# Editing a minibinder against the exodeoxyribonuclease 7 large subunit

An arginine projected from a strand of the target, the exodeoxyribonuclease 7 large subunit from Pseudomonadota, offering a charged tip for salt bridges and a long stem for packing. A 71-residue minibinder laid its first helix across this arginine and the nearby aromatic rings, while its second helix reached a neighbouring loop.

Target sequence: MSLPTAPSIFTVSRLNQTVKQLLEMEMGQIWLSAEISNFSQPASGHWYFTLKDDRAQVRCAMFRNSNRRVNFRPQNGQQVLVRASITLYEPRGDYQLIAENMQPAGDGLLQQQFEQLKQQLAAEGLFDQQFKQPLPSRPNALA

Starting binder: MAKKKDDDDDDDLSEKDRKLYASLAIYLYHEMMEQNPGASPEEIKKLEKEHDEMMAKVKKFLKKRRRAKKQ

Backbone model:
């Protein structure tokens, strides 16, 4: 239901605050595929880095309470899959990511591509699934 | 020994203050590095130590402000 809206005049501060709220409401947590650059781990244990692809980059941190769960050492140039939330630094209007999970792309991206292919084949009716009939006894039953 | 994954210090700050802390930490760290593009590894370590110290003061200030608001 749209309400009639009087024209509003934003201040810059109100604009940035509004954009922050919209990003937080509408995006929640996201997964993205990216290359790590400028990775650093100050003595505090927080991780700071840039996530990038061929055309874009975004500033990121993964704070110590989240990065404890990462079981590999992130390196510059490494392709990763990251779950993050979006924040906005209001005085500059810069959006940034807070990373909450990170996986190597080799382990996660390949498996994700496989799952996407399976879902696409199933949606097109080309994938032979269990709703046709059970496998003969079991996967190794033919032995 | 390391704490379990659900054990963190988020309870020390409100959700609003944690977001403020995070956005400030990310912004200031990256600005600091952009302003020092030719920094040697030794200079980078010094800058990172300064950033860590400033963020510790910010966290302490936010905790003190939270206590004051409860009066």
């Amino acid at each position: 239901m749209s309400l009639p809206t009087a024209p509003s005049i934003f201040t810059v501060s109100r604009l940035n605050q509004t954009v922050k709220q919209l990003l937080e409401m509408e995006m929640g947590q996201i997964w993205l595929s990216a290359e790590i650059s400028n990775f650093s781990q100050p003595a505090s244990g927080h991780w700071y880095f840039t996530l990038k692809d061929d055309r874009a980059q975004v500033r990121c941190a993964m704070f110590r309470n989240s990065n404890r769960r990462v079981n590999f050492r992130p390196q510059n140039g490494q392709q990763v899959l990251v779950r993050a939330s979006i924040t906005l630094y209001e005085p500059r209007g810069d959006y940034q990511l807070i990373a909450e999970n990170m996986q190597p792309a080799g382990d996660g991206l390949l498996q994700q591509q496989f799952e996407q292919l399976k879902q696409q084949l199933a949606a097109e009716g080309l994938f032979d699934q269990q709703f046709k009939q059970p496998l003969p006894s079991r996967p190794n039953a033919l032995a | 020994m390391a704490k379990k994954k659900d054990d963190d210090d988020d309870d020390d700050l409100s959700e609003k203050d944690r977001k403020l802390y995070a956005s400030l930490a990310i912004y200031l760290y990256h600005e600091m590095m952009e302003q020092n593009p030719g920094a040697s590894p030794e200079e980078i370590k010094k800058l990172e130590k300064e950033h860590d110290e400033m963020m510790a003061k910010v966290k302490k200030f936010l905790k003190k402000r939270r206590r004051a608001k409860k009066q």

All structures and binding outcomes here were computed, not measured. Each variant was made from the baseline, the best design up to that point. Edited residues belong to the binder, and their contact partners, including that arginine, Arg59, belong to the target.

## Ile26→Arg

Ile26, in the first helix, rested against Arg59, Ala61, Phe63 and Gln96. With arginine there, the binder was predicted to grip the target worse. No reliable bound arrangement emerged, plausibly because a long cation suited neither the nonpolar patch nor the neighbouring Arg59.

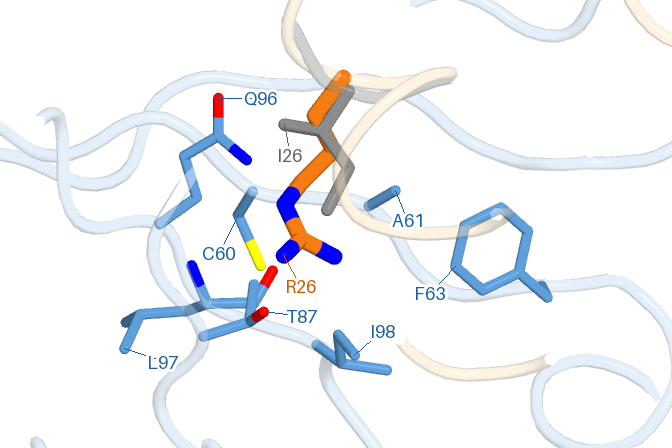
Ile26→Arg overlaid on the earlier pose, with the old side chain gray, the new one orange, and target residues including Ala61, Phe63 and Gln96 blue. Each close-up shows one of several predicted models, with close polar atoms joined by dashes; the description keeps to bonds found in a majority of the models.

## Lys5→Glu, Lys19→Leu, Tyr27→Phe and Glu48→Arg

Lys5, in a loop, had no steady partner. In the first helix, Lys19 paired with Glu24, and Tyr27 touched Tyr89, Arg92 and Gln96; in the second, Glu48 met Ser40 and Pro42. Against the target, this form was predicted to perform worse than the baseline. Its placement was uncertain, and no single edit could be blamed.

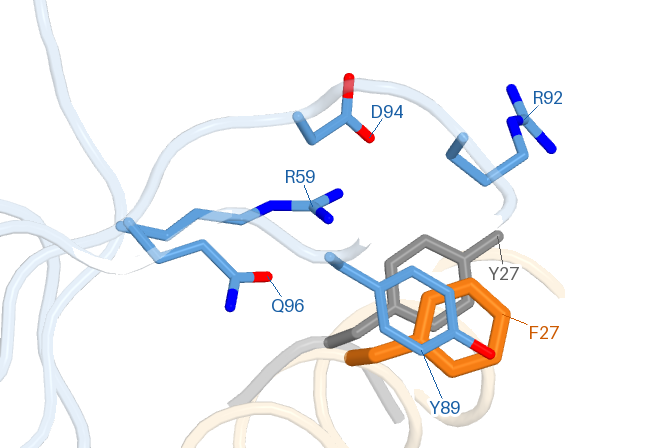
Tyr27→Phe overlaid on the earlier pose, near target Tyr89, Arg92 and Gln96.

## Glu31→Ala

Glu31, in the first helix, formed a salt bridge with Arg59. Against the baseline, the alanine variant lost on predicted affinity. It found no dependable pose, perhaps because a methyl group could not balance the arginine's charge.

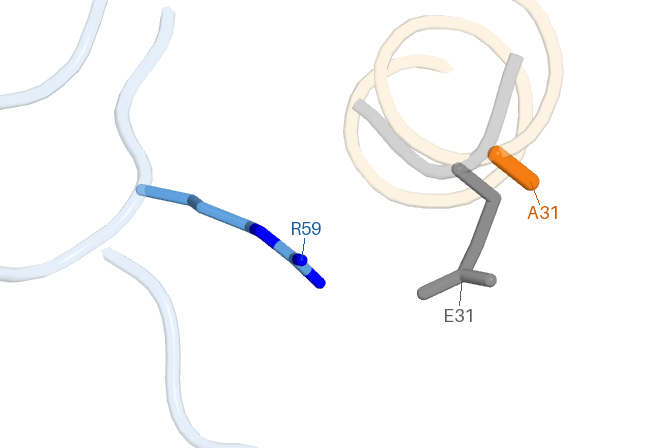
Glu31→Ala beside target Arg59.

## Tyr29→Phe

Tyr29, in the first helix, lay against Ser40 and Tyr48 and hydrogen-bonded to the serine. Given phenylalanine, the binder was expected to bind better, and the edit was carried forward. The ring kept both neighbours and added Pro42. Shedding the hydroxyl probably allowed packing worth more than the lost hydrogen bond.

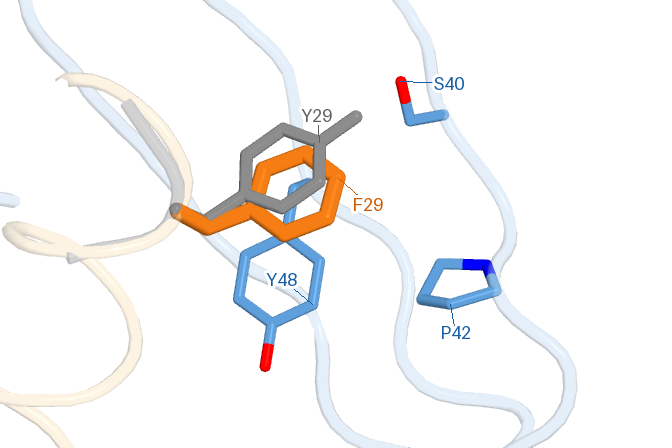
Tyr29→Phe among target Ser40, Pro42 and Tyr48.

## Tyr27→Thr

Tyr27 leaned on Tyr89 and Arg92, with a backbone hydrogen bond to Gln96. The threonine form was modelled as gripping less tightly. Thr27 still reached Tyr89 and Gln96, but not Arg92. Among other shifts, binder Glu31 switched from Arg59 to Arg92, and binder Ile26 left Phe63, suggesting that the ring had helped seat the helix.

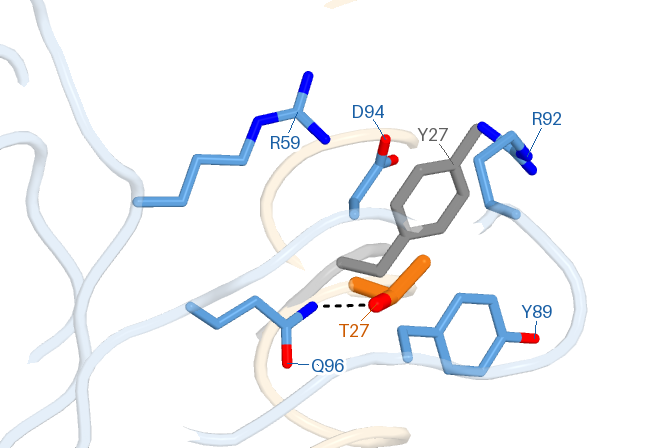
Tyr27→Thr near target Arg59, Tyr89, Arg92 and Gln96.

## Asp52→Glu

Asp52, in the second helix, hydrogen-bonded to the backbone of Ala43 and Ser44 and to the serine's side chain. With glutamate, the binder's computed grip was worse. Of those bonds, only the one to the Ser44 backbone survived, and packing shifted along the first helix. The extra methylene probably carried the carboxylate past its best position.

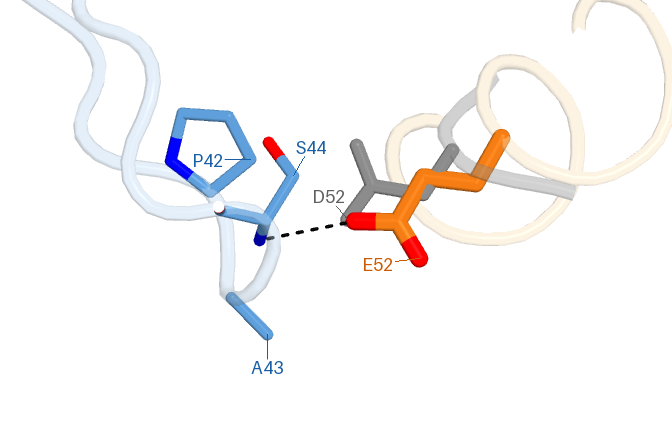
Asp52→Glu beside target Pro42, Ala43 and Ser44.

## Met33→Lys

Met33, in the first helix, only grazed Ser40. The lysine form performed better than the baseline in the prediction and replaced it. Lys33 hydrogen-bonded to Asn38 and Ser40, so its amino group apparently suited this polar edge better than methionine's thioether.

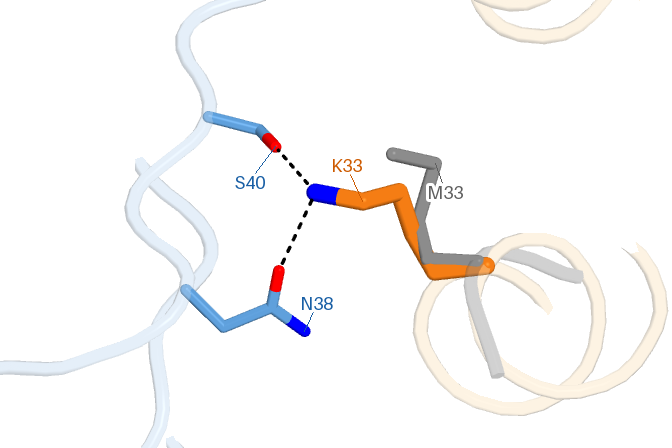
Met33→Lys beside target Asn38 and Ser40.

## Glu31→Ile

Glu31 still paired with Arg59. The isoleucine variant lost to the baseline on computed affinity. Ile31 merely brushed the arginine, binder Ala25 left Phe63, and binder Tyr27 traded its Gln96 hydrogen bond for one to Arg92. As with alanine, the missing charge was the likely cause.

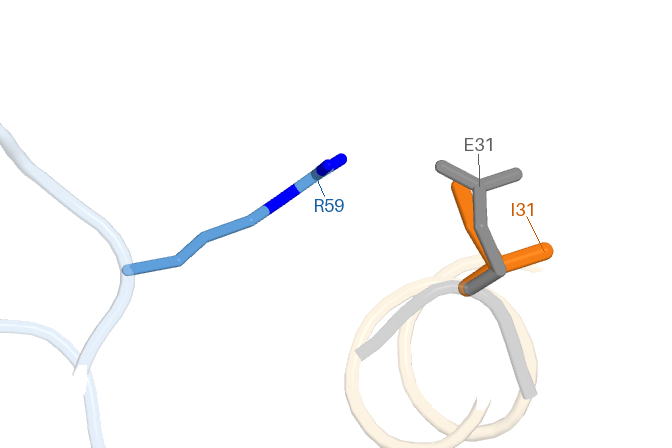
Glu31→Ile beside target Arg59.

## Lys33→His

Lys33 donated hydrogen bonds to Asn38 and Ser40. Given histidine, the binder was expected to bind worse. His33 scarcely reached Ser40, and a new bond from binder Tyr27 to Arg92 did not compensate. The shorter, stiffer side chain probably could not bridge lysine's partners.

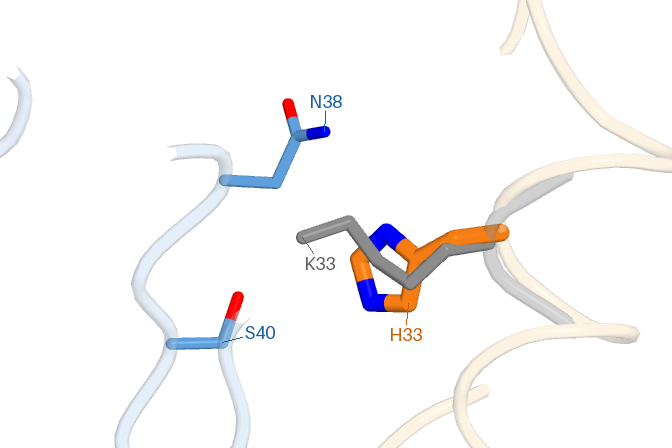
Lys33→His near target Asn38 and Ser40.

## Leu24→Val and Tyr27→Phe

Both first-helix residues lay against Tyr89, and Tyr27 also met Arg92 and Gln96. This form was predicted to grip about as tightly as the baseline, which stayed in place. Val24 only skimmed Tyr89, while Phe27 kept the ring's packing without the backbone bond to Gln96. The tyrosine hydroxyl therefore seemed dispensable.

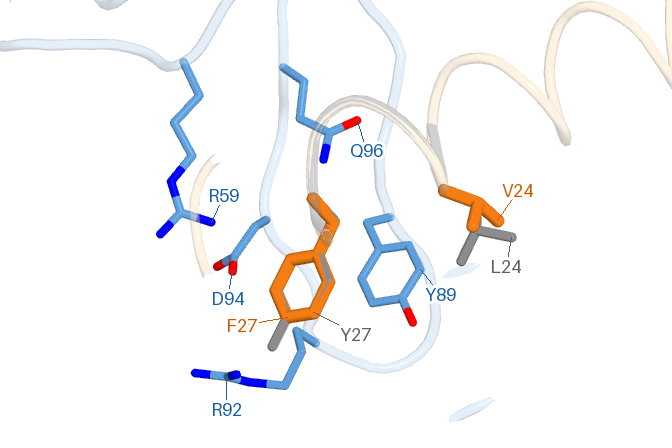
Leu24→Val and Tyr27→Phe near target Tyr89, Arg92 and Gln96.

## Asp8→Gln, Lys19→Tyr, Ala22→Trp and Ser23→Tyr

Loop residue Asp8 had no lasting contact. Along the first helix, Lys19 paired with Glu24, Ala22 nestled against Phe63 and Ile98, and Ser23 met Tyr89 and Gln96. With these edits, the predicted grip was far worse. The binder could not be placed with confidence. Large rings may have crowded the close-fitting positions 22 and 23, though no edit was isolated.

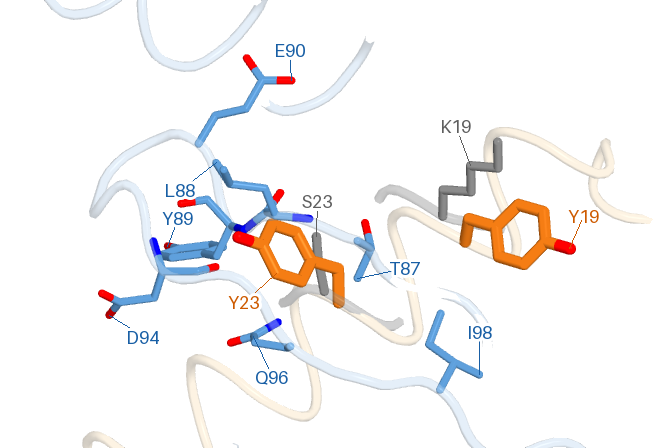
Lys19→Tyr and Ser23→Tyr overlaid on the earlier pose, near target Tyr89, Gln96 and Ile98.

## Tyr27→Phe and Glu48→Arg

Tyr27 contacted Tyr89, Arg92 and Gln96, while Glu48 rested on Pro42. Against the target, this form was computed to perform far worse than the baseline. No convincing complex emerged. Since Phe27 had been tolerated alongside Val24, suspicion fell on the bulk or reversed charge of Arg48.

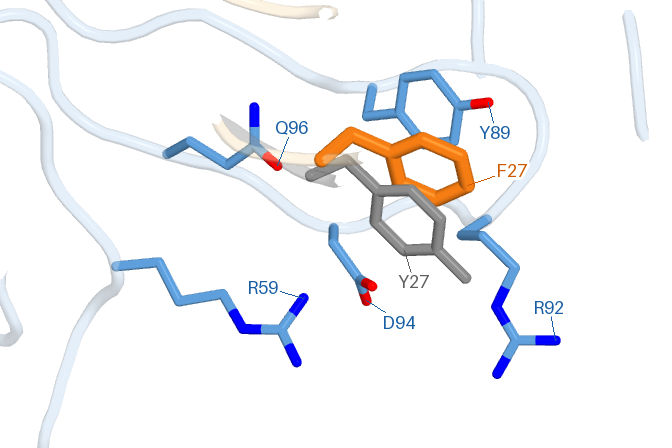
Tyr27→Phe overlaid on the earlier pose, beside target Tyr89 and Arg92.

## Glu31→Gln and Glu48→Arg

Glu31 bridged to Arg59, and Glu48 touched Pro42. Against the baseline, this variant lost heavily on predicted affinity. Its pose was unresolved. Neutral glutamine could not supply a salt bridge, and Arg48 was again suspect, but their effects could not be separated.

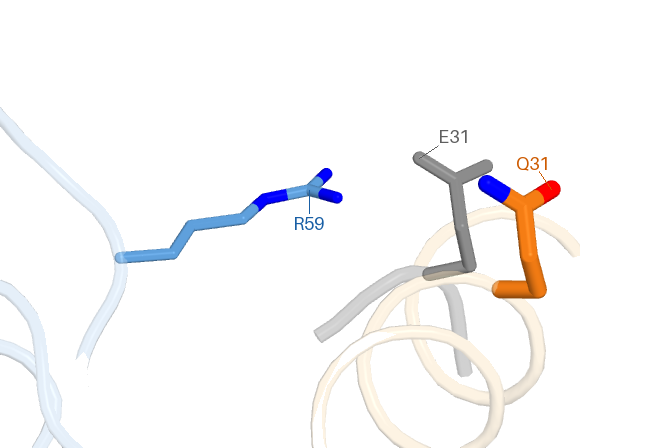
Glu31→Gln overlaid on the earlier pose, beside target Arg59.

## Asp8→Glu, Leu24→Ala, Glu31→Ala and Lys33→Glu

Asp8 lacked a stable partner, Leu24 touched Tyr89, Glu31 paired with Arg59, and Lys33 bonded to Asn38 and Ser40. Given these edits, the binder was expected to bind far worse. Glu8 stayed unengaged and Ala24 still met Tyr89, but Ala31 lost Arg59 and Glu33 held only Ser40. The losses at 31 and 33 plausibly added up.

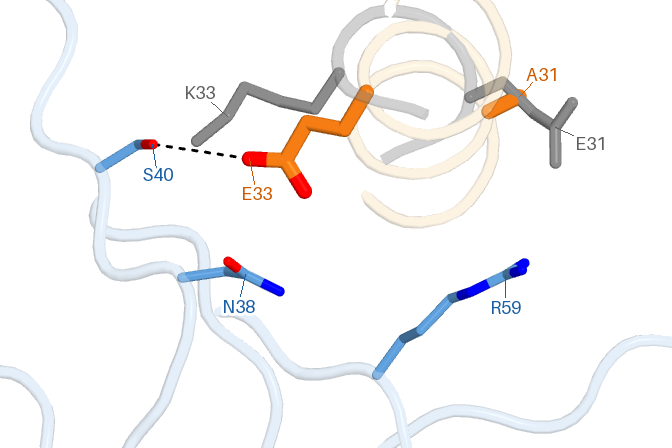
Lys33→Glu and Glu31→Ala with target Asn38, Ser40 and Arg59.

## Glu53→Arg and Phe61→Lys

Neither second-helix residue made steady contact with the target. The edited form was predicted to grip more tightly, and both edits entered the baseline. Arg53 and Lys61 found no steady partners either, so the contacts did not explain the gain.

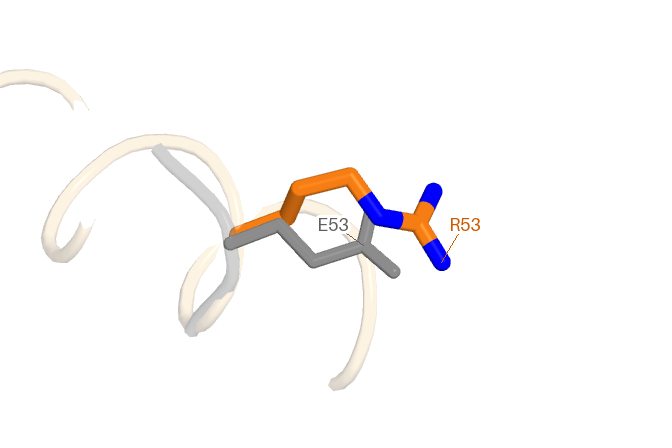
Glu53→Arg, with no target residue close enough to draw.

## Asp10→Leu

Loop residue Asp10 had bonded to Asn65 in the starting design but by now had no regular partner. With leucine, the modelled grip was about the same, and the baseline stood. Leu10 settled on Phe63 and binder Asp11 bonded to Asn65. The cost of ordering a flexible loop may have offset these contacts.

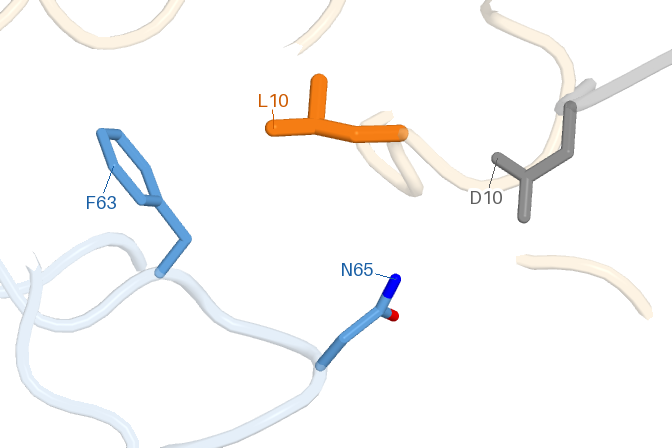
Asp10→Leu near target Phe63 and Asn65, with the old binder overlaid on the new pose.

## Asp10→Leu, Lys49→Asp, Lys60→Arg and Lys63→Leu

Neither Asp10 nor these second-helix lysines engaged the target consistently. This form was predicted to outperform the baseline, and all four edits were kept. Leu10 again met Phe63, Asp49 grazed Ala43, and binder Arg60 and Leu63 remained unengaged. Binder Asp8 gained packing against Ser44 and a backbone hydrogen bond to His46. Because Leu10 alone had tied, the gain probably needed at least one helix edit.

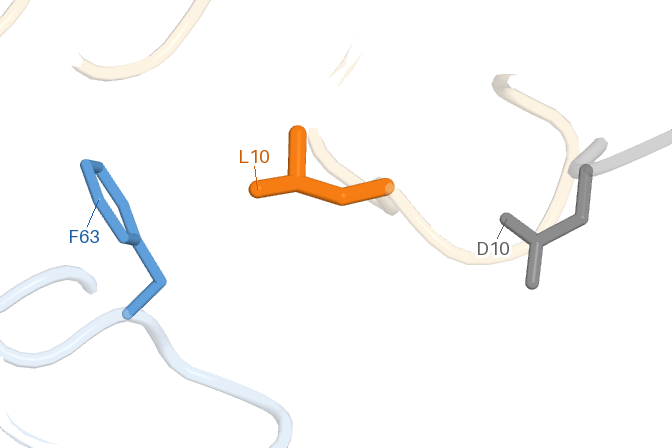
Asp10→Leu beside target Phe63, with the old binder overlaid on the new pose.

## Asp9→Glu, Ala22→Val, Phe29→Met and Asp49→Glu

Loop residue Asp9 brushed Arg64, and Asp49 brushed Ala43. Ala22 met Phe63 and Ile98, while Phe29 covered Ser40, Pro42 and Tyr48. Against the baseline, this variant lost by a wide margin on predicted affinity. Val22 kept its partners, but neither new glutamate held a contact and Met29 retained only Tyr48. Hydrogen bonds from binder Asp8 to His46 and binder His30 to Cys60 vanished, although binder Lys33 engaged Asn38 more fully. Losing the flat ring may have contributed, but that edit was not tested alone.

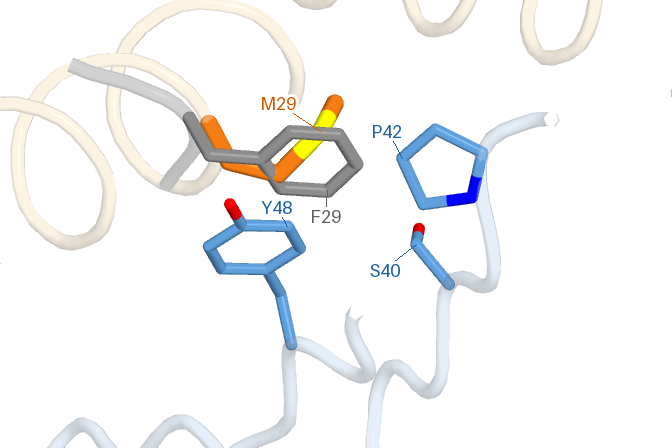
Phe29→Met among target Ser40, Pro42 and Tyr48.

## The resulting design

The best design carried Asp10→Leu, Tyr29→Phe, Met33→Lys, Lys49→Asp, Glu53→Arg, Lys60→Arg, Phe61→Lys and Lys63→Leu. It was predicted to bind far better than the starting binder, with a confidently modelled interface.

Final sequence: MAKKKDDDDLDDLSEKDRKLYASLAIYLFHEMKEQNPGASPEEIKKLEDEHDRMMAKVKRKLLKRRRAKKQ

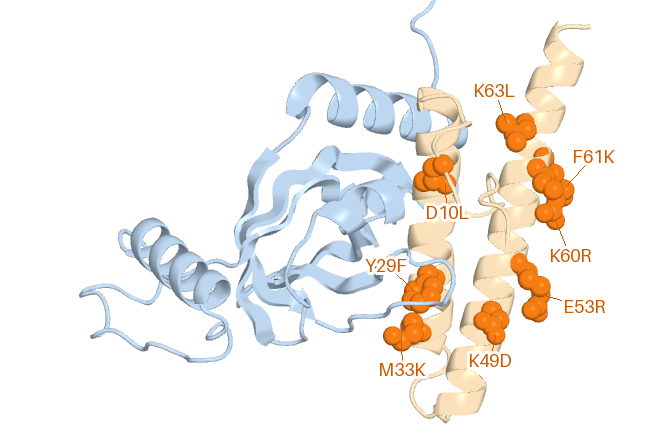
The whole final complex, with the target pale blue, the binder pale orange, and side chains that differ from the start as orange spheres.

## What this target wants from a binder

The predictions favored a first helix with compact residues at 22, 23 and 25 and a hydrophobic Ile26, together covering the target's surface around Phe63 and Tyr89. They preferred an aromatic ring at 27 against target Tyr89 and Arg92, and phenylalanine at 29 against target Pro42 and Tyr48.

Around that core, they favored Glu31 facing target Arg59, alongside the unedited His30 and Glu34. A long donor, Lys33, suited target Asn38 and Ser40, and a short acid, Asp52, suited target Ser44. Second-helix edits with little or no target contact also appeared to help, though only combinations were tried.

The predictions disfavored arginine at 26, loss of the ring at 27, loss of the charge at 31, histidine at 33 and a longer acid at 52. On the less direct evidence of combined edits, they also argued against bulky rings at 22 and 23, methionine at 29 and arginine at 48.